# Designing a nanobody against a DUF4019 protein

The target is a DUF4019 domain-containing protein from Gammaproteobacteria.

Target sequence: MKWVTVFLMSICSTLVYADSLLETSTEWLKLLDARAYRDGWNAAAPLLQSQVTEYEWATSVQAVRNPLGTLTARHLIKSTDHHELAAAPDGQYRILTFNSSFENKATATETVVLSKVNGQWLPAGYFVK

Starting nanobody, numbered sequentially along the chain: QVQLVESVGGLVQPGDSLRLSCAASGPNFSGYSMAWFRQVPGKEREFVSHINWAGSTDYADSVEGRFTISRDSAKRTVYLQMNTLAPEDTAAYYCAAGSPFVSNVDDPSSYRSWGQGTLVTVSS

All structures and binding outcomes here are computed predictions, not measurements.

## CDR2 and the target's strands

Problem. The nanobody's W53 rests against target residues L47, A88, Y93, V113 and A124. Should we worry that W53F might wreck binding?

Solution. No, it is predicted to enhance binding, and this variant becomes the incumbent, the design to beat. F53 keeps those contacts except A124. Elsewhere, the backbone of binder A54 gains a hydrogen bond to target H82, while binder V102 loses touch with target V64. The smaller ring may fit this hydrophobic patch more comfortably.

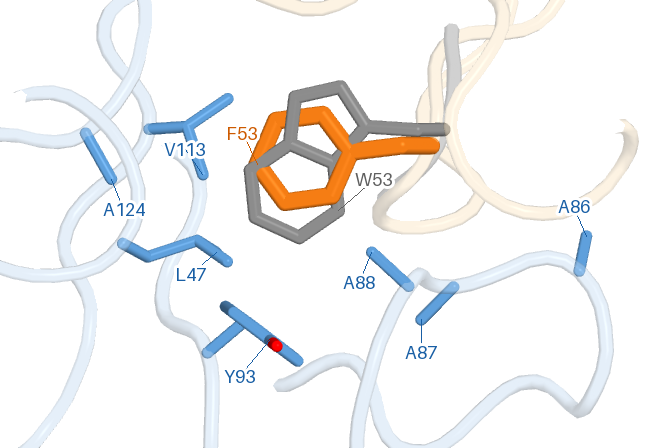
W53F, with the old side chain gray, the new one orange, and target residues including L47, Y93 and V113 blue. Here and below, any dashes link polar atoms that lie close in one sampled model; the text follows the consensus of the predictions, so the two can differ.

Problem. The binder's D58 lies against target K129. Does D58Q help or harm binding?

Solution. Neither, really: predicted binding is about the same, and the incumbent stays. Q58 still touches K129 and adds a hydrogen bond to target T111, which may offset the loss of a negative charge beside the lysine.

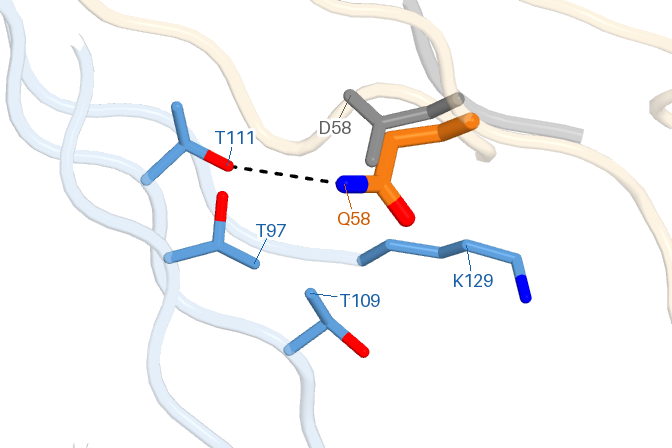
D58Q near target T109, T111 and K129.

## CDR3 along the target's C-terminal strand

Problem. The binder's S103 forms backbone-to-backbone hydrogen bonds with target Y126 and V128 and touches F127. If S103F were the only difference from the incumbent, would binding remain the same?

Solution. No, it is predicted to fall sharply, and the substitution is dropped. The nanobody cannot be placed reliably, so its new contacts are unknown. Closely paired backbones probably leave no room for a phenyl ring.

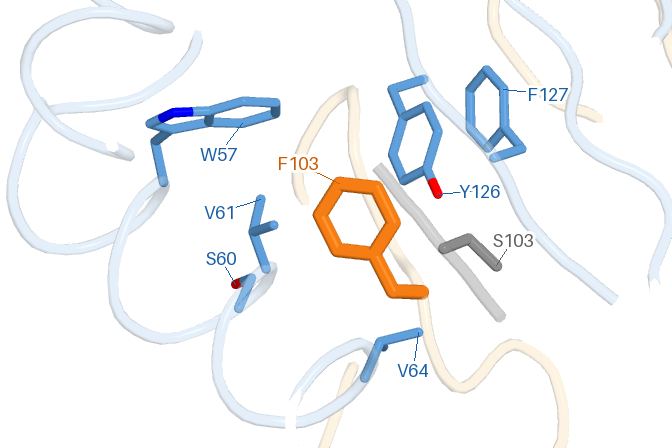
S103F with target W57, V64, Y126 and F127.

Problem. The binder's V105 touches target F127, V128 and K129 and pairs with the backbone of V128. Would the V105F variant bind less well than the incumbent?

Solution. Yes, far less well by prediction, so valine stays. Again there is no trustworthy arrangement to inspect. Compact, β-branched valine suits an extended strand, and a bulky ring may disrupt the pairing.

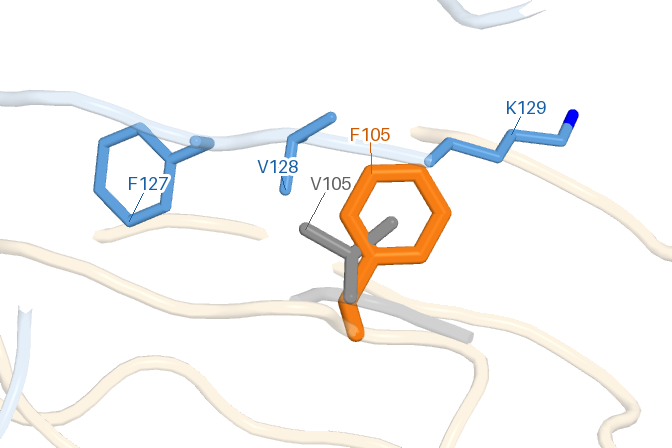
V105F with target F127, V128 and K129.

## Across CDR1 and CDR2

Problem. S30, in the binder's CDR1, only grazes target A86 and A87. Is binding worse or better with S30D?

Solution. Neither; predicted binding is essentially unchanged, and the incumbent stands. D30 just brushes target A87 and A88, probably too loosely for its charge to matter.

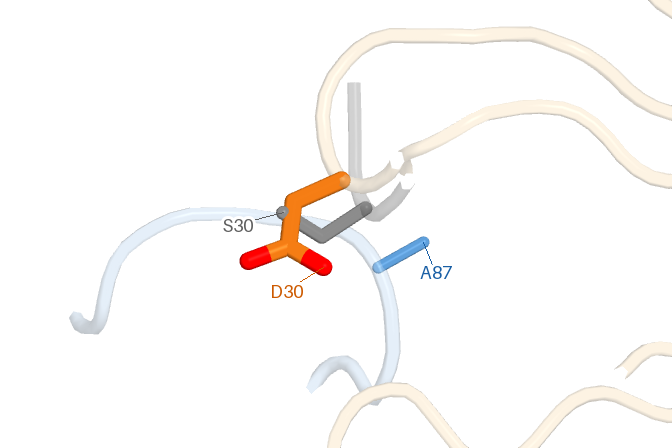
S30D beside target A87.

Problem. Y59, in the binder's CDR2, hydrogen-bonds through its backbone to target K129. Is there reason to fear that Y59L ruins binding?

Solution. No, it seems to leave predicted binding alone, and it is not adopted. L59 makes the same bond, which needs no aromatic side chain.

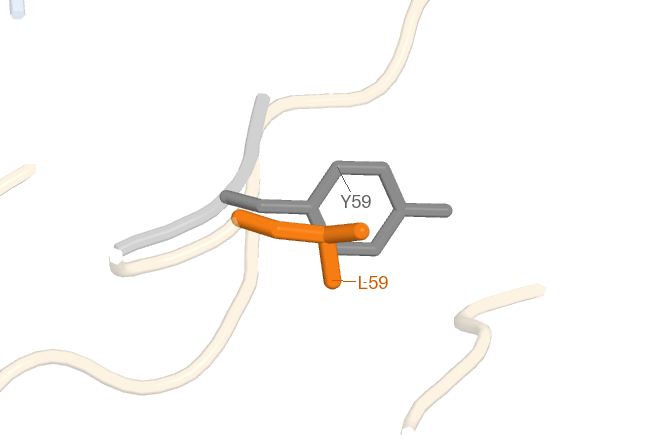
Y59L, with no target residue near enough to draw.

Problem. The binder's N52 sits against target F127. Does N52Y help binding or harm it?

Solution. It harms predicted binding and is set aside. Y52 still touches F127, and binder V102 regains target V64, so the contacts do not explain the decline. Tyrosine may be too bulky for this spot.

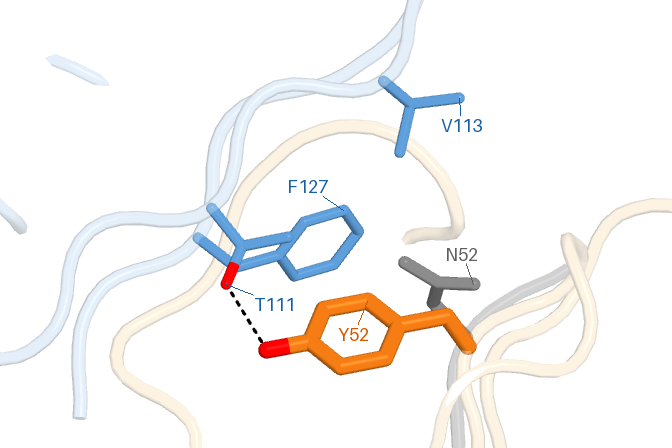
N52Y near target T111, V113 and F127.

Problem. S33, in the binder's CDR1, scarcely reaches target F127. With S33I as the only change, would binding hold steady?

Solution. No, it is expected to decrease, so serine stays. I33 presses against F127, but the nanobody shifts. Binder F53 and F101 gain target L85 and V52, respectively, and binder D58 forms a salt bridge with target K129. However, binder H50 and N52 leave F127, and F53 leaves target L47. The added bulk seems to displace more useful contacts than it creates.

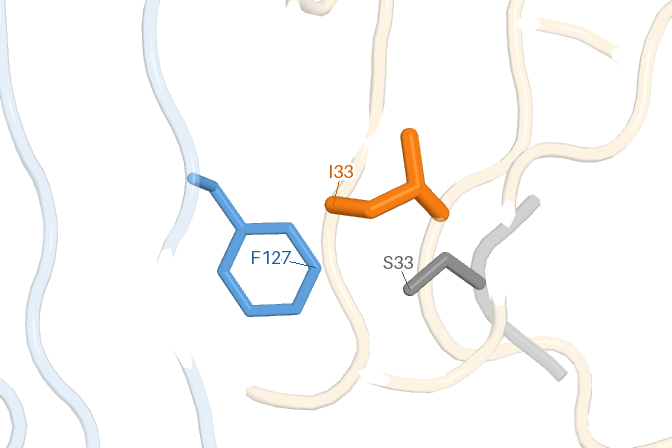
S33I beside target F127.

Problem. The binder's F53 nestles among target L47, A88, Y93 and V113. Would the F53V variant bind less well than the incumbent?

Solution. Yes, the predicted loss is large, and F53 is retained. V53 only skims target L85, V113 and F127, while binder F47 and D106 lose contact with target K129. Valine is hydrophobic but probably too short to fill the space.

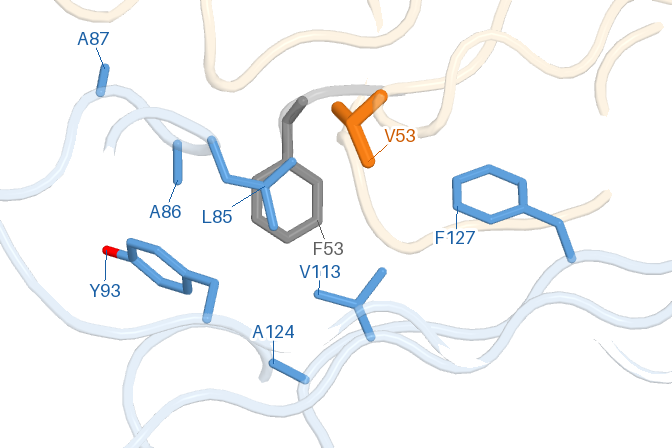
F53V with target L85, Y93, V113 and F127.

Problem. This trial returns to the binder's Y59, whose backbone bonds to target K129. Is binding worse or better with Y59D?

Solution. Neither; the prediction is about the same, and the incumbent remains. The bond persists, while binder S30 and F101 gain contact with target A87 and V52, respectively. With tyrosine, leucine and aspartate faring alike, this position seems to contribute mainly its backbone.

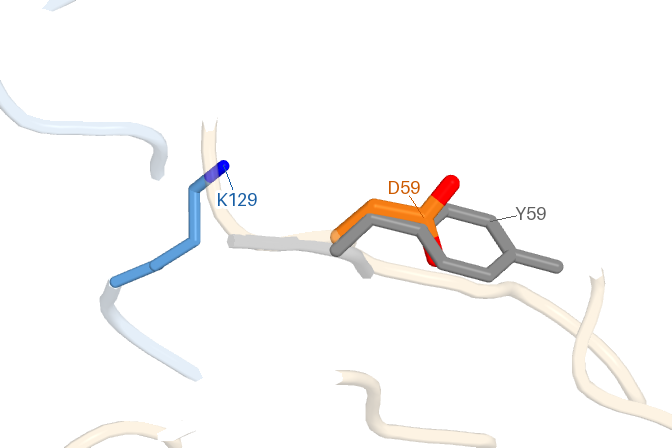
Y59D near target K129.

## CDR3 between strand and helix

Problem. The binder's S103 pairs with the backbone of target Y126 and V128 and lies against F127. Should we worry that S103A might spoil binding?

Solution. No, binding is predicted to improve, and S103A joins W53F in the incumbent. A103 preserves these interactions; binder F101 gains target V52, and binder D106 loses target K129. Given the phenylalanine result, the site appears to need a small residue, and alanine may avoid the cost of burying a hydroxyl.

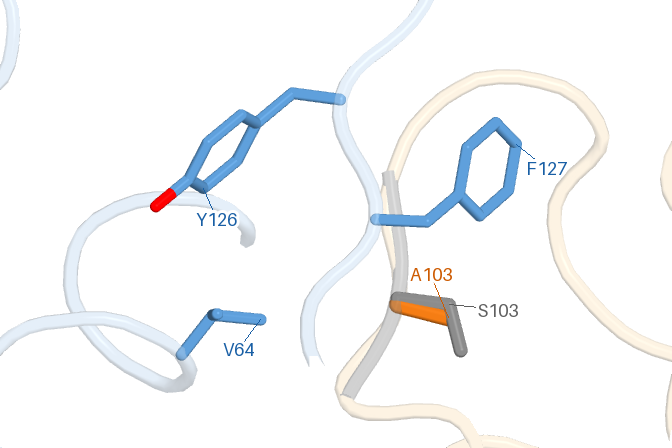
S103A with target V64, Y126 and F127.

Problem. The binder's V105 lies along target F127, V128 and K129. Does V105E help or harm binding?

Solution. It harms computed binding and is discarded. E105 keeps the F127 contact and the backbone bond to V128, but no longer rests on V128 or K129 and forms no salt bridge. Binder F47, H50 and F53 lose target K129, F127 and Y93, respectively, although binder S30 and F53 gain contacts along target L85 to A87. Alongside V105F, this suggests a need for a side chain both compact and nonpolar.

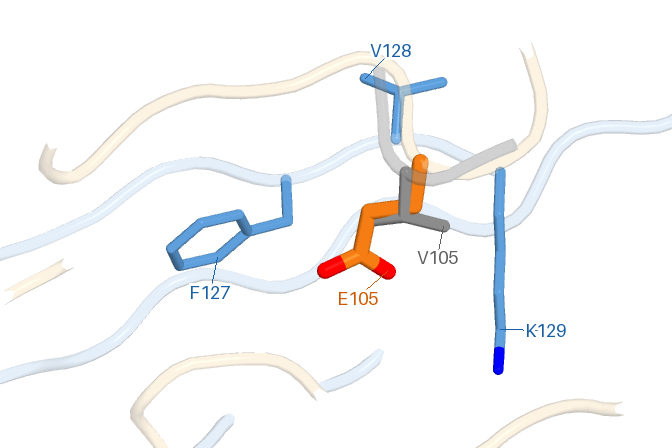
V105E beside target F127, V128 and K129.

Problem. The binder's S99 makes only glancing contact with target F127. If S99N were the sole difference, would binding stay the same?

Solution. No, it is predicted to increase, and S99N enters the incumbent. N99 hydrogen-bonds to S60 on a target helix, and binder Y32 gains contact with target A88. The longer amide probably reaches a partner that serine cannot.

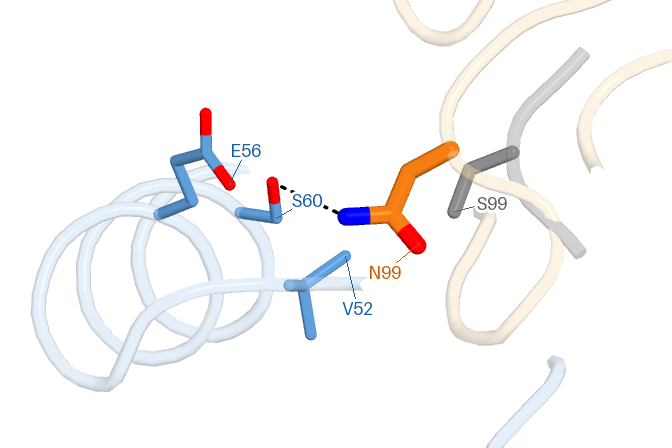
S99N with target V52, E56 and S60.

Problem. The binder's V102 sits against the target's helical W57, S60, V61 and V64. Would V102Y weaken binding relative to the incumbent?

Solution. Yes, predicted binding is much weaker, so V102 stays. Y102 trades target V64 for V52 and hydrogen-bonds to S60, while binder N99 loses its own bond to S60. Binder N104 exchanges target V64 for V128, and binder Y32 loses target A88. The large ring likely crowds the helix and unsettles the loop.

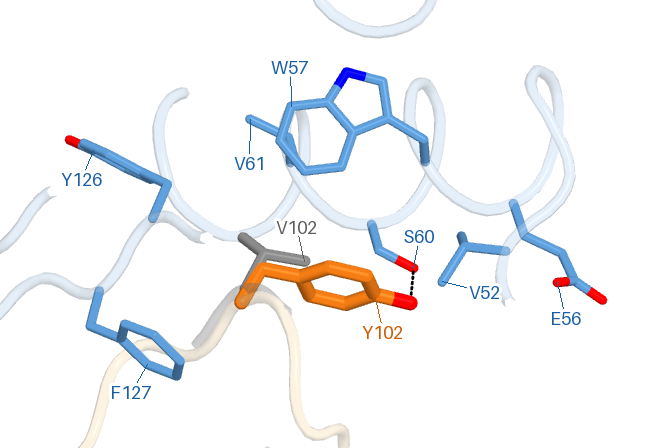
V102Y among target V52, W57, S60 and V61.

## Aromatic residues around target A88

Problem. The binder's F53 now contacts target L47, Y93, V113, A124 and F127. Is binding worse or better with F53H?

Solution. Worse, according to the prediction, and the incumbent holds. H53 hydrogen-bonds to the backbone of A124 but packs only against V113, and binder Y32 loses target A88. The polar bond apparently cannot repay the lost hydrophobic contact.

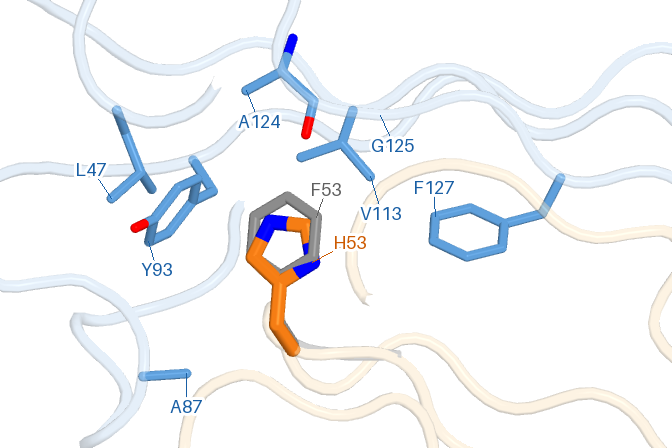
F53H with target L47, Y93, V113 and A124.

Problem. Y32, in the binder's CDR1, leans on target A88. Should we fear that Y32F damages binding?

Solution. No, it is expected to leave binding much as it is, and it is not carried forward. F32 touches target A87 instead, and binder S30 gains a hydrogen bond to target Q51. The tyrosine hydroxyl seems dispensable.

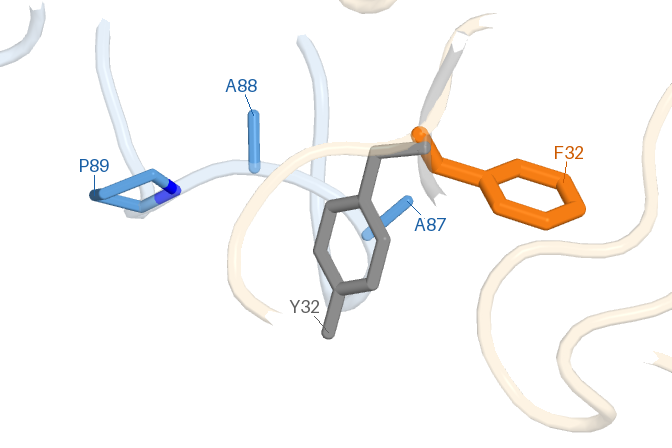
Y32F near target A87, A88 and P89.

## The whole interface

The best design combines W53F, S103A and S99N. It has a confidently modelled interface and is predicted to bind far better than the starting nanobody.

Final sequence: QVQLVESVGGLVQPGDSLRLSCAASGPNFSGYSMAWFRQVPGKEREFVSHINFAGSTDYADSVEGRFTISRDSAKRTVYLQMNTLAPEDTAAYYCAAGNPFVANVDDPSSYRSWGQGTLVTVSS

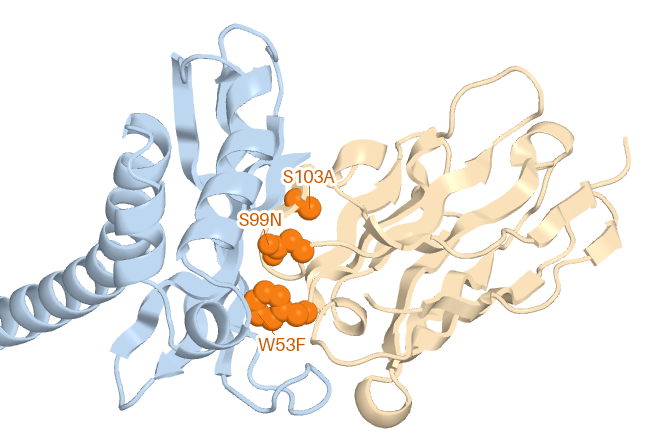
The final complex, with the target pale blue, the binder pale orange and the substituted side chains as orange spheres.

The predictions favor a binder whose CDR3 pairs with the backbone of target Y126 and V128 through positions 101, 103 and 105. That loop does best with tiny alanine at 103, compact, nonpolar valines at 102 and 105, and asparagine at 99 to reach target S60. Binder F101 covers target L47, L48, Q51 and V52, though no trial varies it. In CDR2, position 53 favors a medium-sized hydrophobic ring, with phenylalanine ahead of tryptophan, histidine and valine.

Binder positions 30, 32, 58 and 59 tolerate the substitutions tried without predicted benefit. The predictions argue against aromatic rings at 102, 103 and 105, glutamate at 105, and added bulk at 33 or 52 beside target F127.